# Antibody substitutions against a GreA/GreB family elongation factor

The target is a GreA/GreB family elongation factor from an unclassified Bradyrhizobium.

Target sequence: MTDENNLEGVIRMGSRVTYRDDETGASREIVLVYPHEANIELNRVSVLTPVGAALIGLSPGQRIDFETPHKRTRGLTVLAVSE

Starting antibody Fv, numbered sequentially along each chain: VH: QVQLQESGPGLVKPSETLSLTCTVSGGSISSRLTSWGWIRQPPGKGLEWIGSIVDRGSTSYNPSLKSRVTISVDTSKNQFSLKMNSMTAADTAVYYCARERFILLTSGGRRMVYAIDYWGQGTLVTVSS VL: QSALTQPPSVSGAPGQRVAISCTGSSANIGAGEYVHWYQQLPRTAPKLLIYGASYRPSGVPDRFSGSQSGTSASLVITGLQPEDEADYFCQSYDISLNALVFGTGTKVTVL

Predicted complex (target, then binder):
Amino acid sequence: MTDENNLEGVIRMGSRVTYRDDETGASREIVLVYPHEANIELNRVSVLTPVGAALIGLSPGQRIDFETPHKRTRGLTVLAVSE
Amino acid sequence: QVQLQESGPGLVKPSETLSLTCTVSGGSISSRLTSWGWIRQPPGKGLEWIGSIVDRGSTSYNPSLKSRVTISVDTSKNQFSLKMNSMTAADTAVYYCARERFILLTSGGRRMVYAIDYWGQGTLVTVSS
Amino acid sequence: QSALTQPPSVSGAPGQRVAISCTGSSANIGAGEYVHWYQQLPRTAPKLLIYGASYRPSGVPDRFSGSQSGTSASLVITGLQPEDEADYFCQSYDISLNALVFGTGTKVTVL
């Protein structure tokens, strides 16, 4: 079984992700995209951003810390993933 | 191991269209977190990124070249291609195809890098009458 | 037109240390985008030498090292050897251009 074919529910390029910012409690929904496809107004977030890099490979219920561009550590929790 | 091979004419007349193809072997063009790019280097000069394409056809282009460049992919042939219109003598260069990878760095927090990990041998394209 | 600037040349004797700077802007290195380095031996294609500022691919000797801070990056070669004579290019992503950008290139000469 290849990892690519058995990754249902795992965040990958193109996933629609709902996550919670653990500091504020706010939820956000984004689509994870390649850099040239990014669009803030459409919530399309590049994999090169700290948030995008933190999310890739995670599944609902998982939490991870990441470093913002301003060198602050932030936490997020994955709430939902869809294609 | 992945190998990249450029093919196409080495001589193009001014105002005509350059057409190059890159054949990918030893791996699939449909790989995730991968884009496929074209870079050029005028003789004795530096490197200029032309553009890239992902397997689903989404393209990214150098803004300075975008008006005359088209990159396409043919996944059934494991190939991607460059067309560049309105060639001039300034476009004389070695043209490289390349594999570009998105690599997750996990030490010290998660960050993604976007680097060229494989280059073709290059093909010289001369623009001359 | 280059978003990243490098010295045109550096030189050193065998065994010495040379350093190559790569100066960018707030739109690339200063935005937190990582720098990669490529070695181009005479009449050959470039080869990935350093990625993610400081990581070496398999097969690259540990005498090559990299770092970045602020809007700049550096490639250091210690124990300089004759086979290190080449052109070296830095490369990053520029968020304002939505483009991969290369440095101006540095020729390393071994005396």

Every structure here, and every gain, loss or tie, is computed rather than measured.

## Heavy-chain R110Y and M112I

What happens when CDR-H3 takes R110Y and M112I together?

Prediction: Affinity falls sharply, and the mutant has no reliable pose. Heavy-chain R110 originally hydrogen-bonds to the backbone of target A53, A54 and I56, while heavy-chain M112 rests against target V47, L48 and I56. Either substitution could be responsible.

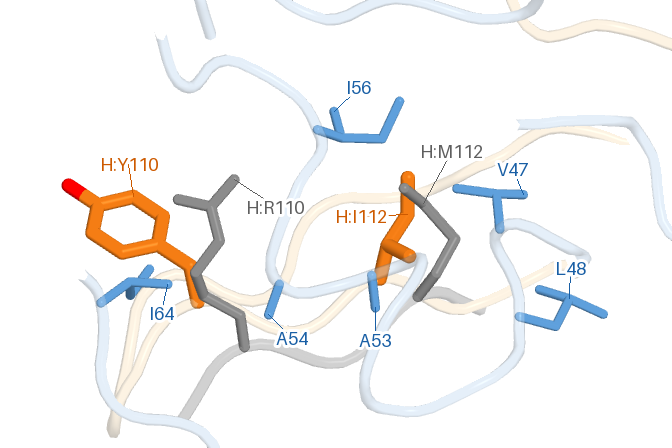
Heavy-chain R110Y and M112I near target V47, L48, A54 and I56, with old side chains gray, new ones orange and target residues blue. Here and below, any dashes link polar atoms that lie close in one sampled model; only those that persist from model to model count as bonds in the text.

## Heavy-chain V113I

Does one more carbon matter in CDR-H3?

Prediction: V113I is tolerated, and the incumbent stays. Both side chains only graze target L48.

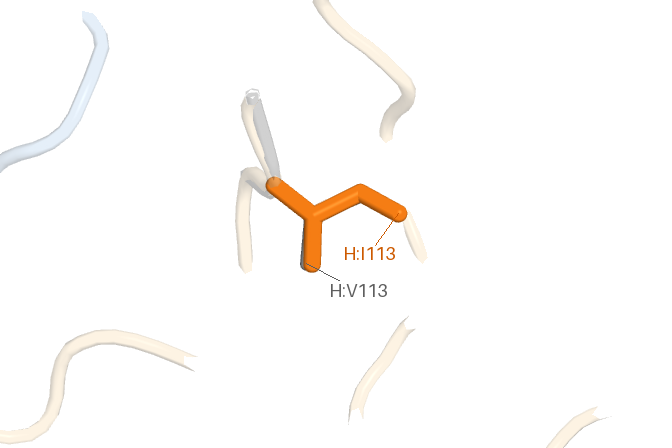
Heavy-chain V113I, with no target residue close enough to draw.

## Heavy-chain R56K and T59Y

How does CDR-H2 respond to R56K with T59Y?

Prediction: The pair is severely damaging. In the incumbent, heavy-chain R56 lies against target Y34 and forms a salt bridge with target E37, while heavy-chain T59 brushes target H36. The mutant cannot be placed reliably, and the two effects cannot be separated here.

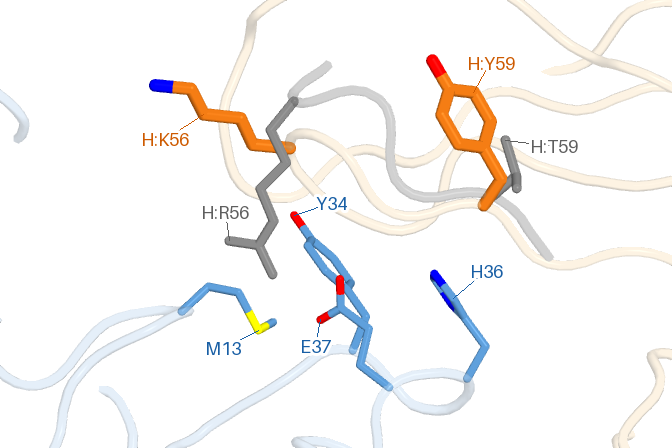
Heavy-chain R56K and T59Y laid onto the earlier pose, near target M13, Y34, H36 and E37.

## Heavy-chain G108V

What does giving this CDR-H3 glycine a side chain do?

Prediction: G108V leaves affinity about level. Glycine skims target E67 and valine makes no lasting contact, so the position seems peripheral.

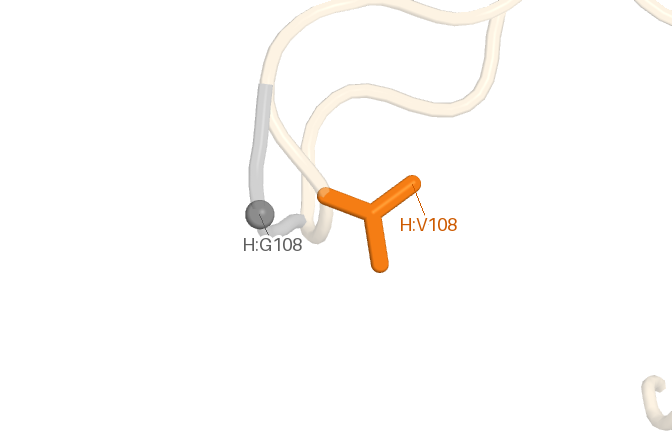
Heavy-chain G108V, with no target residue in drawing range.

## Heavy-chain R110W

Can tryptophan stand in for this arginine?

Prediction: Affinity drops steeply with R110W, and no dependable pose emerges. Arginine lies against target A54 and I64 and offers several hydrogen-bond donors to the target backbone. A rigid ring with a single donor probably cannot reproduce that arrangement.

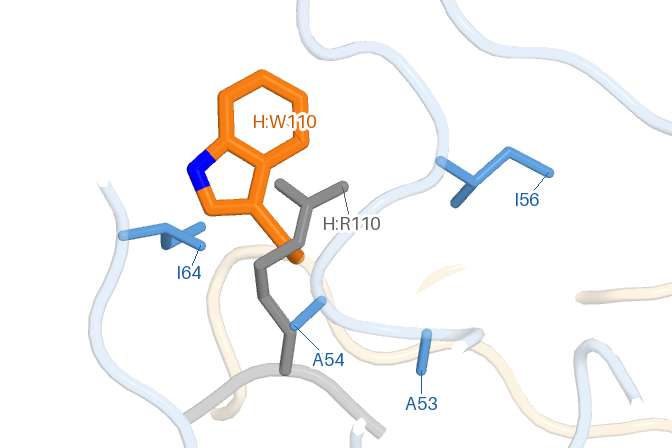
Heavy-chain R110W laid onto the earlier pose, beside target A53, A54, I56 and I64.

## Heavy-chain L33F and F102Y

What comes of enlarging two hydrophobic side chains with L33F and F102Y?

Prediction: Together they are highly damaging, leaving the pose uncertain. Heavy-chain L33, in CDR-H1, normally meets target I56, while F102, in CDR-H3, nestles among target Y34, P35, V47 and L48. Extra bulk or a buried hydroxyl could explain the loss.

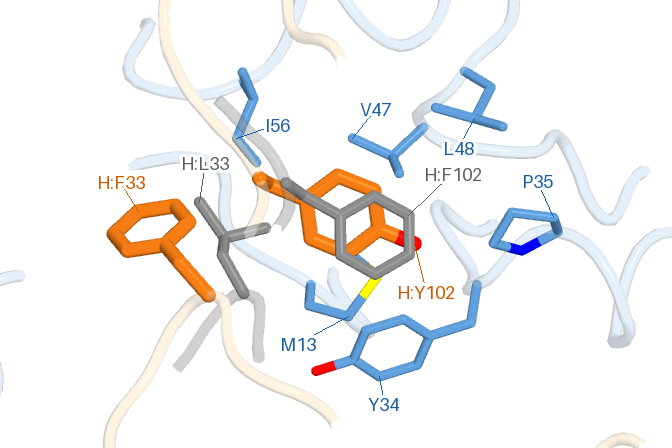
Heavy-chain L33F and F102Y laid onto the earlier pose, near target Y34, P35, V47, L48 and I56.

## Heavy-chain V54L

How does leucine fare in place of this CDR-H2 valine?

Prediction: V54L brings a large fall in affinity. Valine sits against target Y34, but the mutant has no trustworthy pose. Leucine is also hydrophobic, so its particular shape may be the trouble.

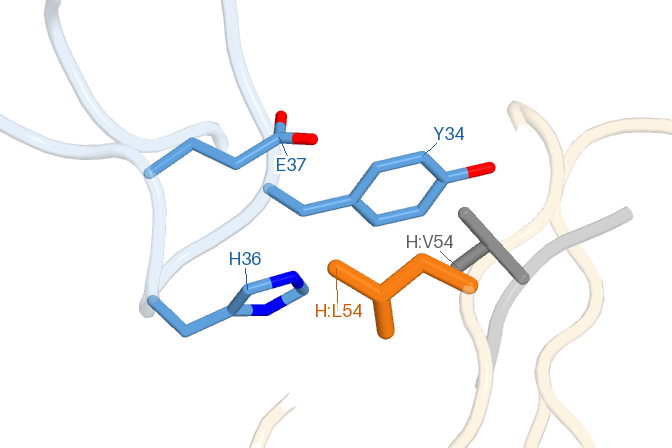
Heavy-chain V54L laid onto the earlier pose, beside target Y34, H36 and E37.

## Heavy-chain I116V

What follows from trimming a methyl group in CDR-H3?

Prediction: Affinity rises, making I116V the new incumbent. Neither side chain holds a contact with the target, so the contacts do not explain the gain.

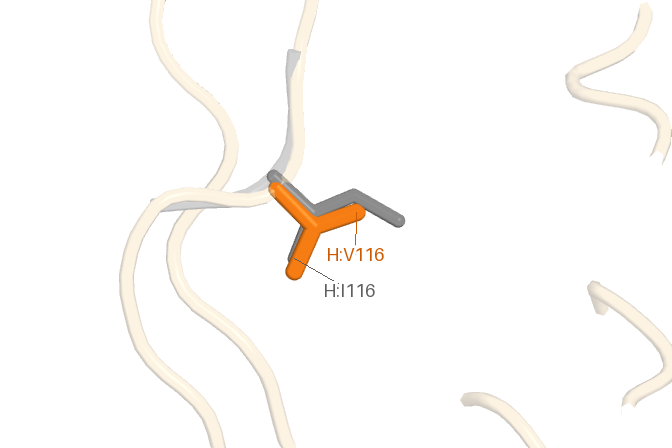
Heavy-chain I116V, with no target residue near enough to show.

## Light-chain N98K

How does a positive charge suit this spot in CDR-L3?

Prediction: N98K is damaging. Asparagine brushes target P35 and H36, whereas lysine grazes target A38. Heavy-chain R32 also settles against target R12, a like-charge pairing that may contribute.

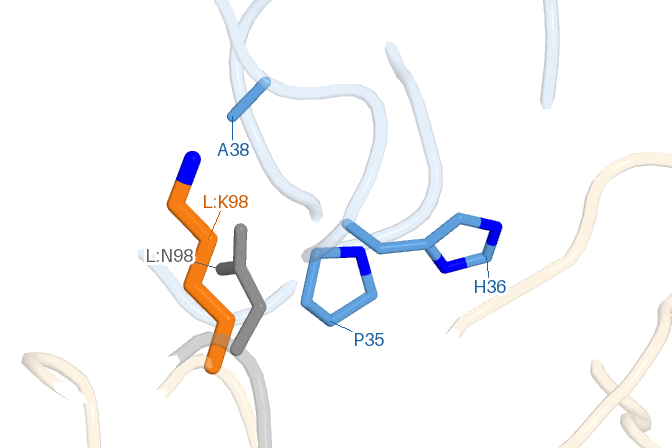
Light-chain N98K near target P35, H36 and A38.

## Heavy-chain S31G and F102N

What if S31G in CDR-H1 accompanies F102N in CDR-H3?

Prediction: Affinity plunges, and the model finds no convincing pose. Heavy-chain S31 only skims target M1, while F102 covers a largely hydrophobic patch. Putting small, polar asparagine there is the likelier cause, though this mutant does not isolate it.

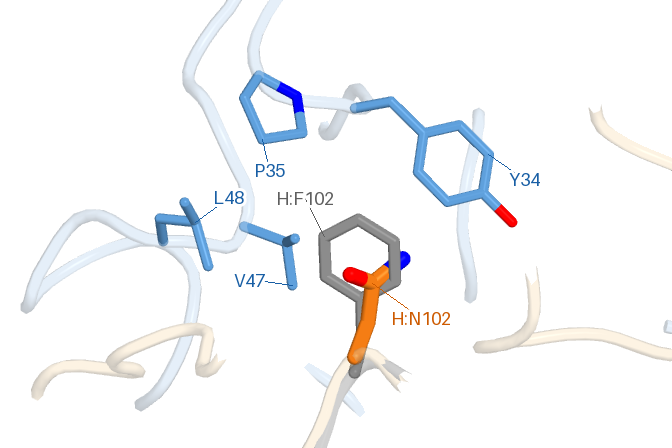
Heavy-chain F102N laid onto the earlier pose, among target Y34, P35, V47 and L48.

## Heavy-chain L104T

Does it matter if this CDR-H3 leucine becomes threonine?

Prediction: L104T is very damaging, and the pose becomes unreliable. Leucine's faint touch on target A53 hardly explains this; perhaps it supports the loop's shape.

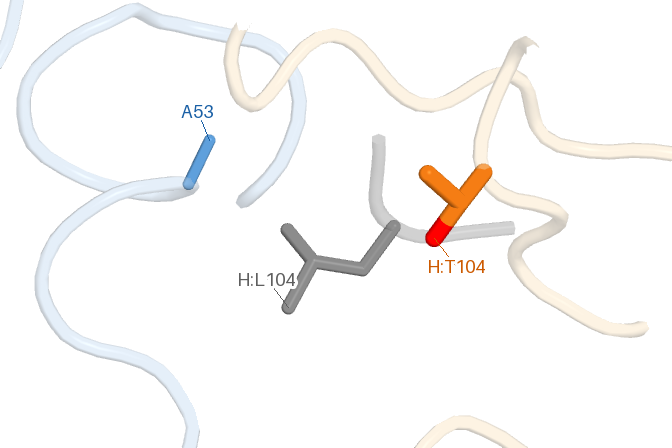
Heavy-chain L104T beside target A53.

## Heavy-chain F102I

Can an aliphatic side chain do the ring's job?

Prediction: F102I lowers affinity greatly. Isoleucine keeps target Y34 and V47 but loses P35 and L48. Heavy-chain R110 also loses its hydrogen bond to target A54, and light-chain Y93 leaves target L48. New contacts elsewhere fail to compensate, suggesting that the patch needs phenylalanine's broad, flat surface.

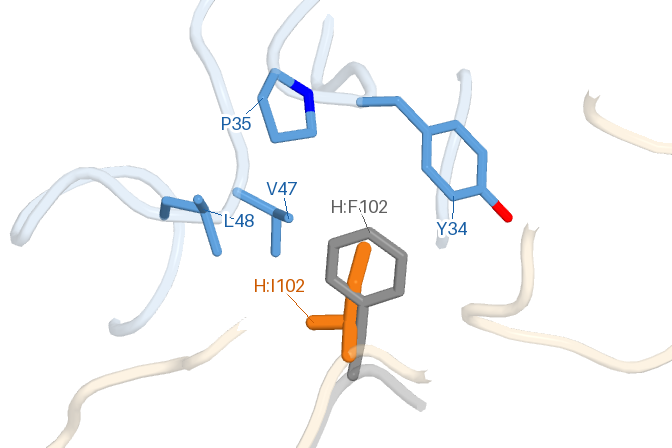
Heavy-chain F102I among target Y34, P35, V47 and L48.

## Heavy-chain R56K

What does R56K do without T59Y?

Prediction: It is tolerated, with no change of incumbent. On the I116V background, neither arginine nor lysine keeps a stable target contact. That casts suspicion on T59Y in the earlier pair, although the backgrounds differ.

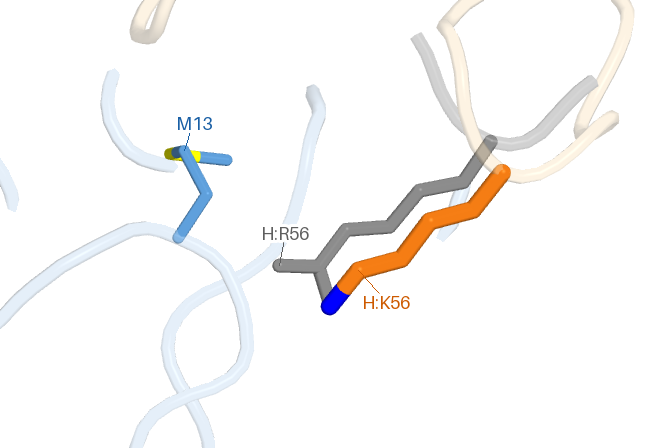
Heavy-chain R56K near target M13.

## Heavy-chain T34D

How does CDR-H1 take an acidic residue here?

Prediction: Affinity falls with T34D. Both side chains merely graze target Y34, but the neighbors shift. Heavy-chain L33 loses target M13 and I56, while heavy-chain R32 moves against target R12 and M13. The lost hydrophobic packing may account for the decline.

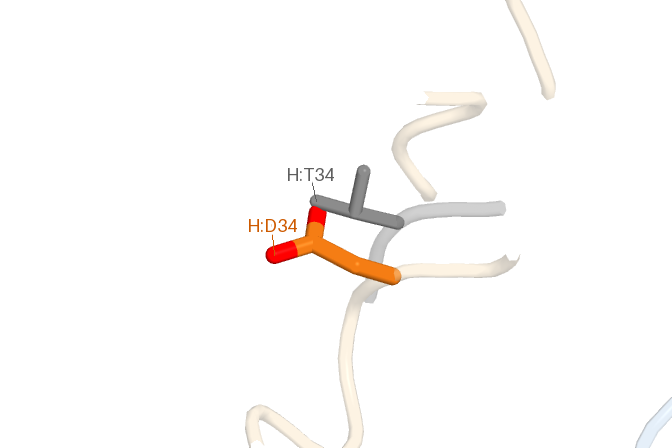
Heavy-chain T34D, with no target residue close enough to draw.

## Heavy-chain D55H

Does exchanging an acid for histidine affect CDR-H2?

Prediction: D55H is neutral, so the incumbent stands. Neither residue engages the target consistently in this background.

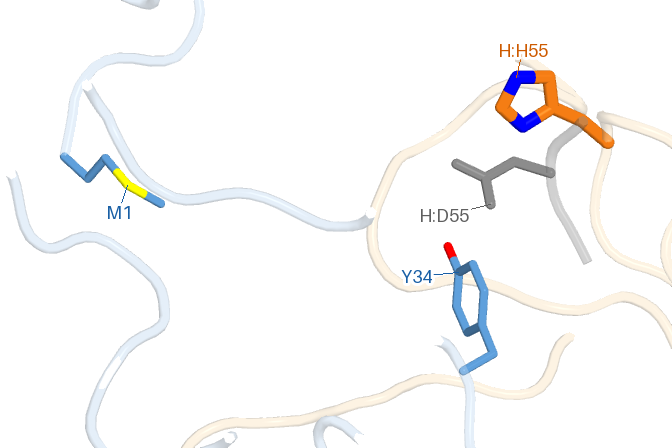
Heavy-chain D55H near target M1 and Y34.

## Heavy-chain S60A

What is the effect of removing this CDR-H2 hydroxyl?

Prediction: S60A is advantageous and joins I116V in the incumbent. Alanine rests against target H36 as serine did, suggesting that the hydroxyl is dispensable. Heavy-chain S52 replaces S58 as a hydrogen-bond partner of target H36, and the heavy-chain L33 backbone gains a bond to target Y34, while light-chain Y93 leaves target P35. This rearrangement may underlie the gain.

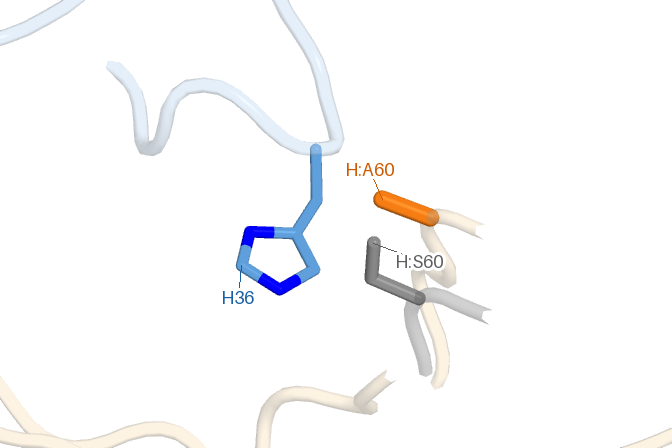
Heavy-chain S60A beside target H36.

## Heavy-chain V54F and light-chain E33L

How do V54F in CDR-H2 and E33L in CDR-L1 work together?

Prediction: Affinity rises, and both substitutions are kept. Heavy-chain F54 meets target Y34 and H36, as valine did in the incumbent, and a flat ring may suit those aromatics where leucine did not. Light-chain L33 reaches hydrophobic target L48, whereas glutamate had no lasting contact.

Nearby, heavy-chain D55 now hydrogen-bonds to target Y34, and heavy-chain R56 trades target Y34 and E37 for the backbone of target M13. Neither substitution can be credited alone.

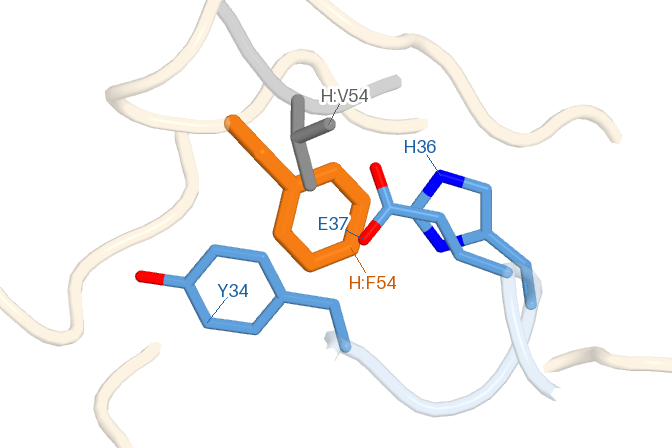
Heavy-chain V54F beside target Y34, H36 and E37.

## The final design

The best design combines heavy-chain V54F, S60A and I116V with light-chain E33L. Its modelled interface is confident, and its predicted affinity is far above the starting design's.

Final sequence: VH: QVQLQESGPGLVKPSETLSLTCTVSGGSISSRLTSWGWIRQPPGKGLEWIGSIFDRGSTAYNPSLKSRVTISVDTSKNQFSLKMNSMTAADTAVYYCARERFILLTSGGRRMVYAVDYWGQGTLVTVSS VL: QSALTQPPSVSGAPGQRVAISCTGSSANIGAGLYVHWYQQLPRTAPKLLIYGASYRPSGVPDRFSGSQSGTSASLVITGLQPEDEADYFCQSYDISLNALVFGTGTKVTVL

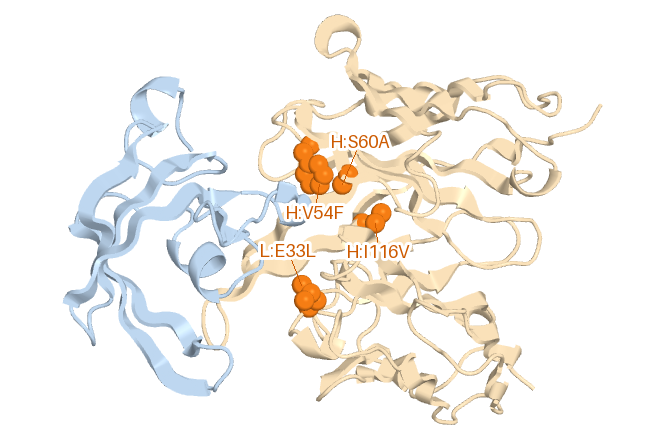
The final complex, with the target pale blue, the binder pale orange and the changed side chains as orange spheres.

## What this target wants from a binder

The predictions favor hydrophobic coverage of target Y34, P35, V47, L48 and I56. Phenylalanine at heavy-chain 102 is central, supported by heavy-chain L33, M112 and Y114 and light-chain Y93 and L33. The target backbone at A53, A54 and I56 appears to need arginine's hydrogen-bond donors at heavy-chain 110.

Around target Y34, H36 and E37, the models favor alanine at heavy-chain 60 and accommodate phenylalanine at 54, with heavy-chain D55 and S58 supplying hydrogen bonds. The salt bridge to target E37 appears optional. Heavy-chain L104 and V116 are favored despite little or no target contact.

The predictions argue against replacing heavy-chain F102 or R110, and against heavy-chain V54L, L104T and T34D or light-chain N98K.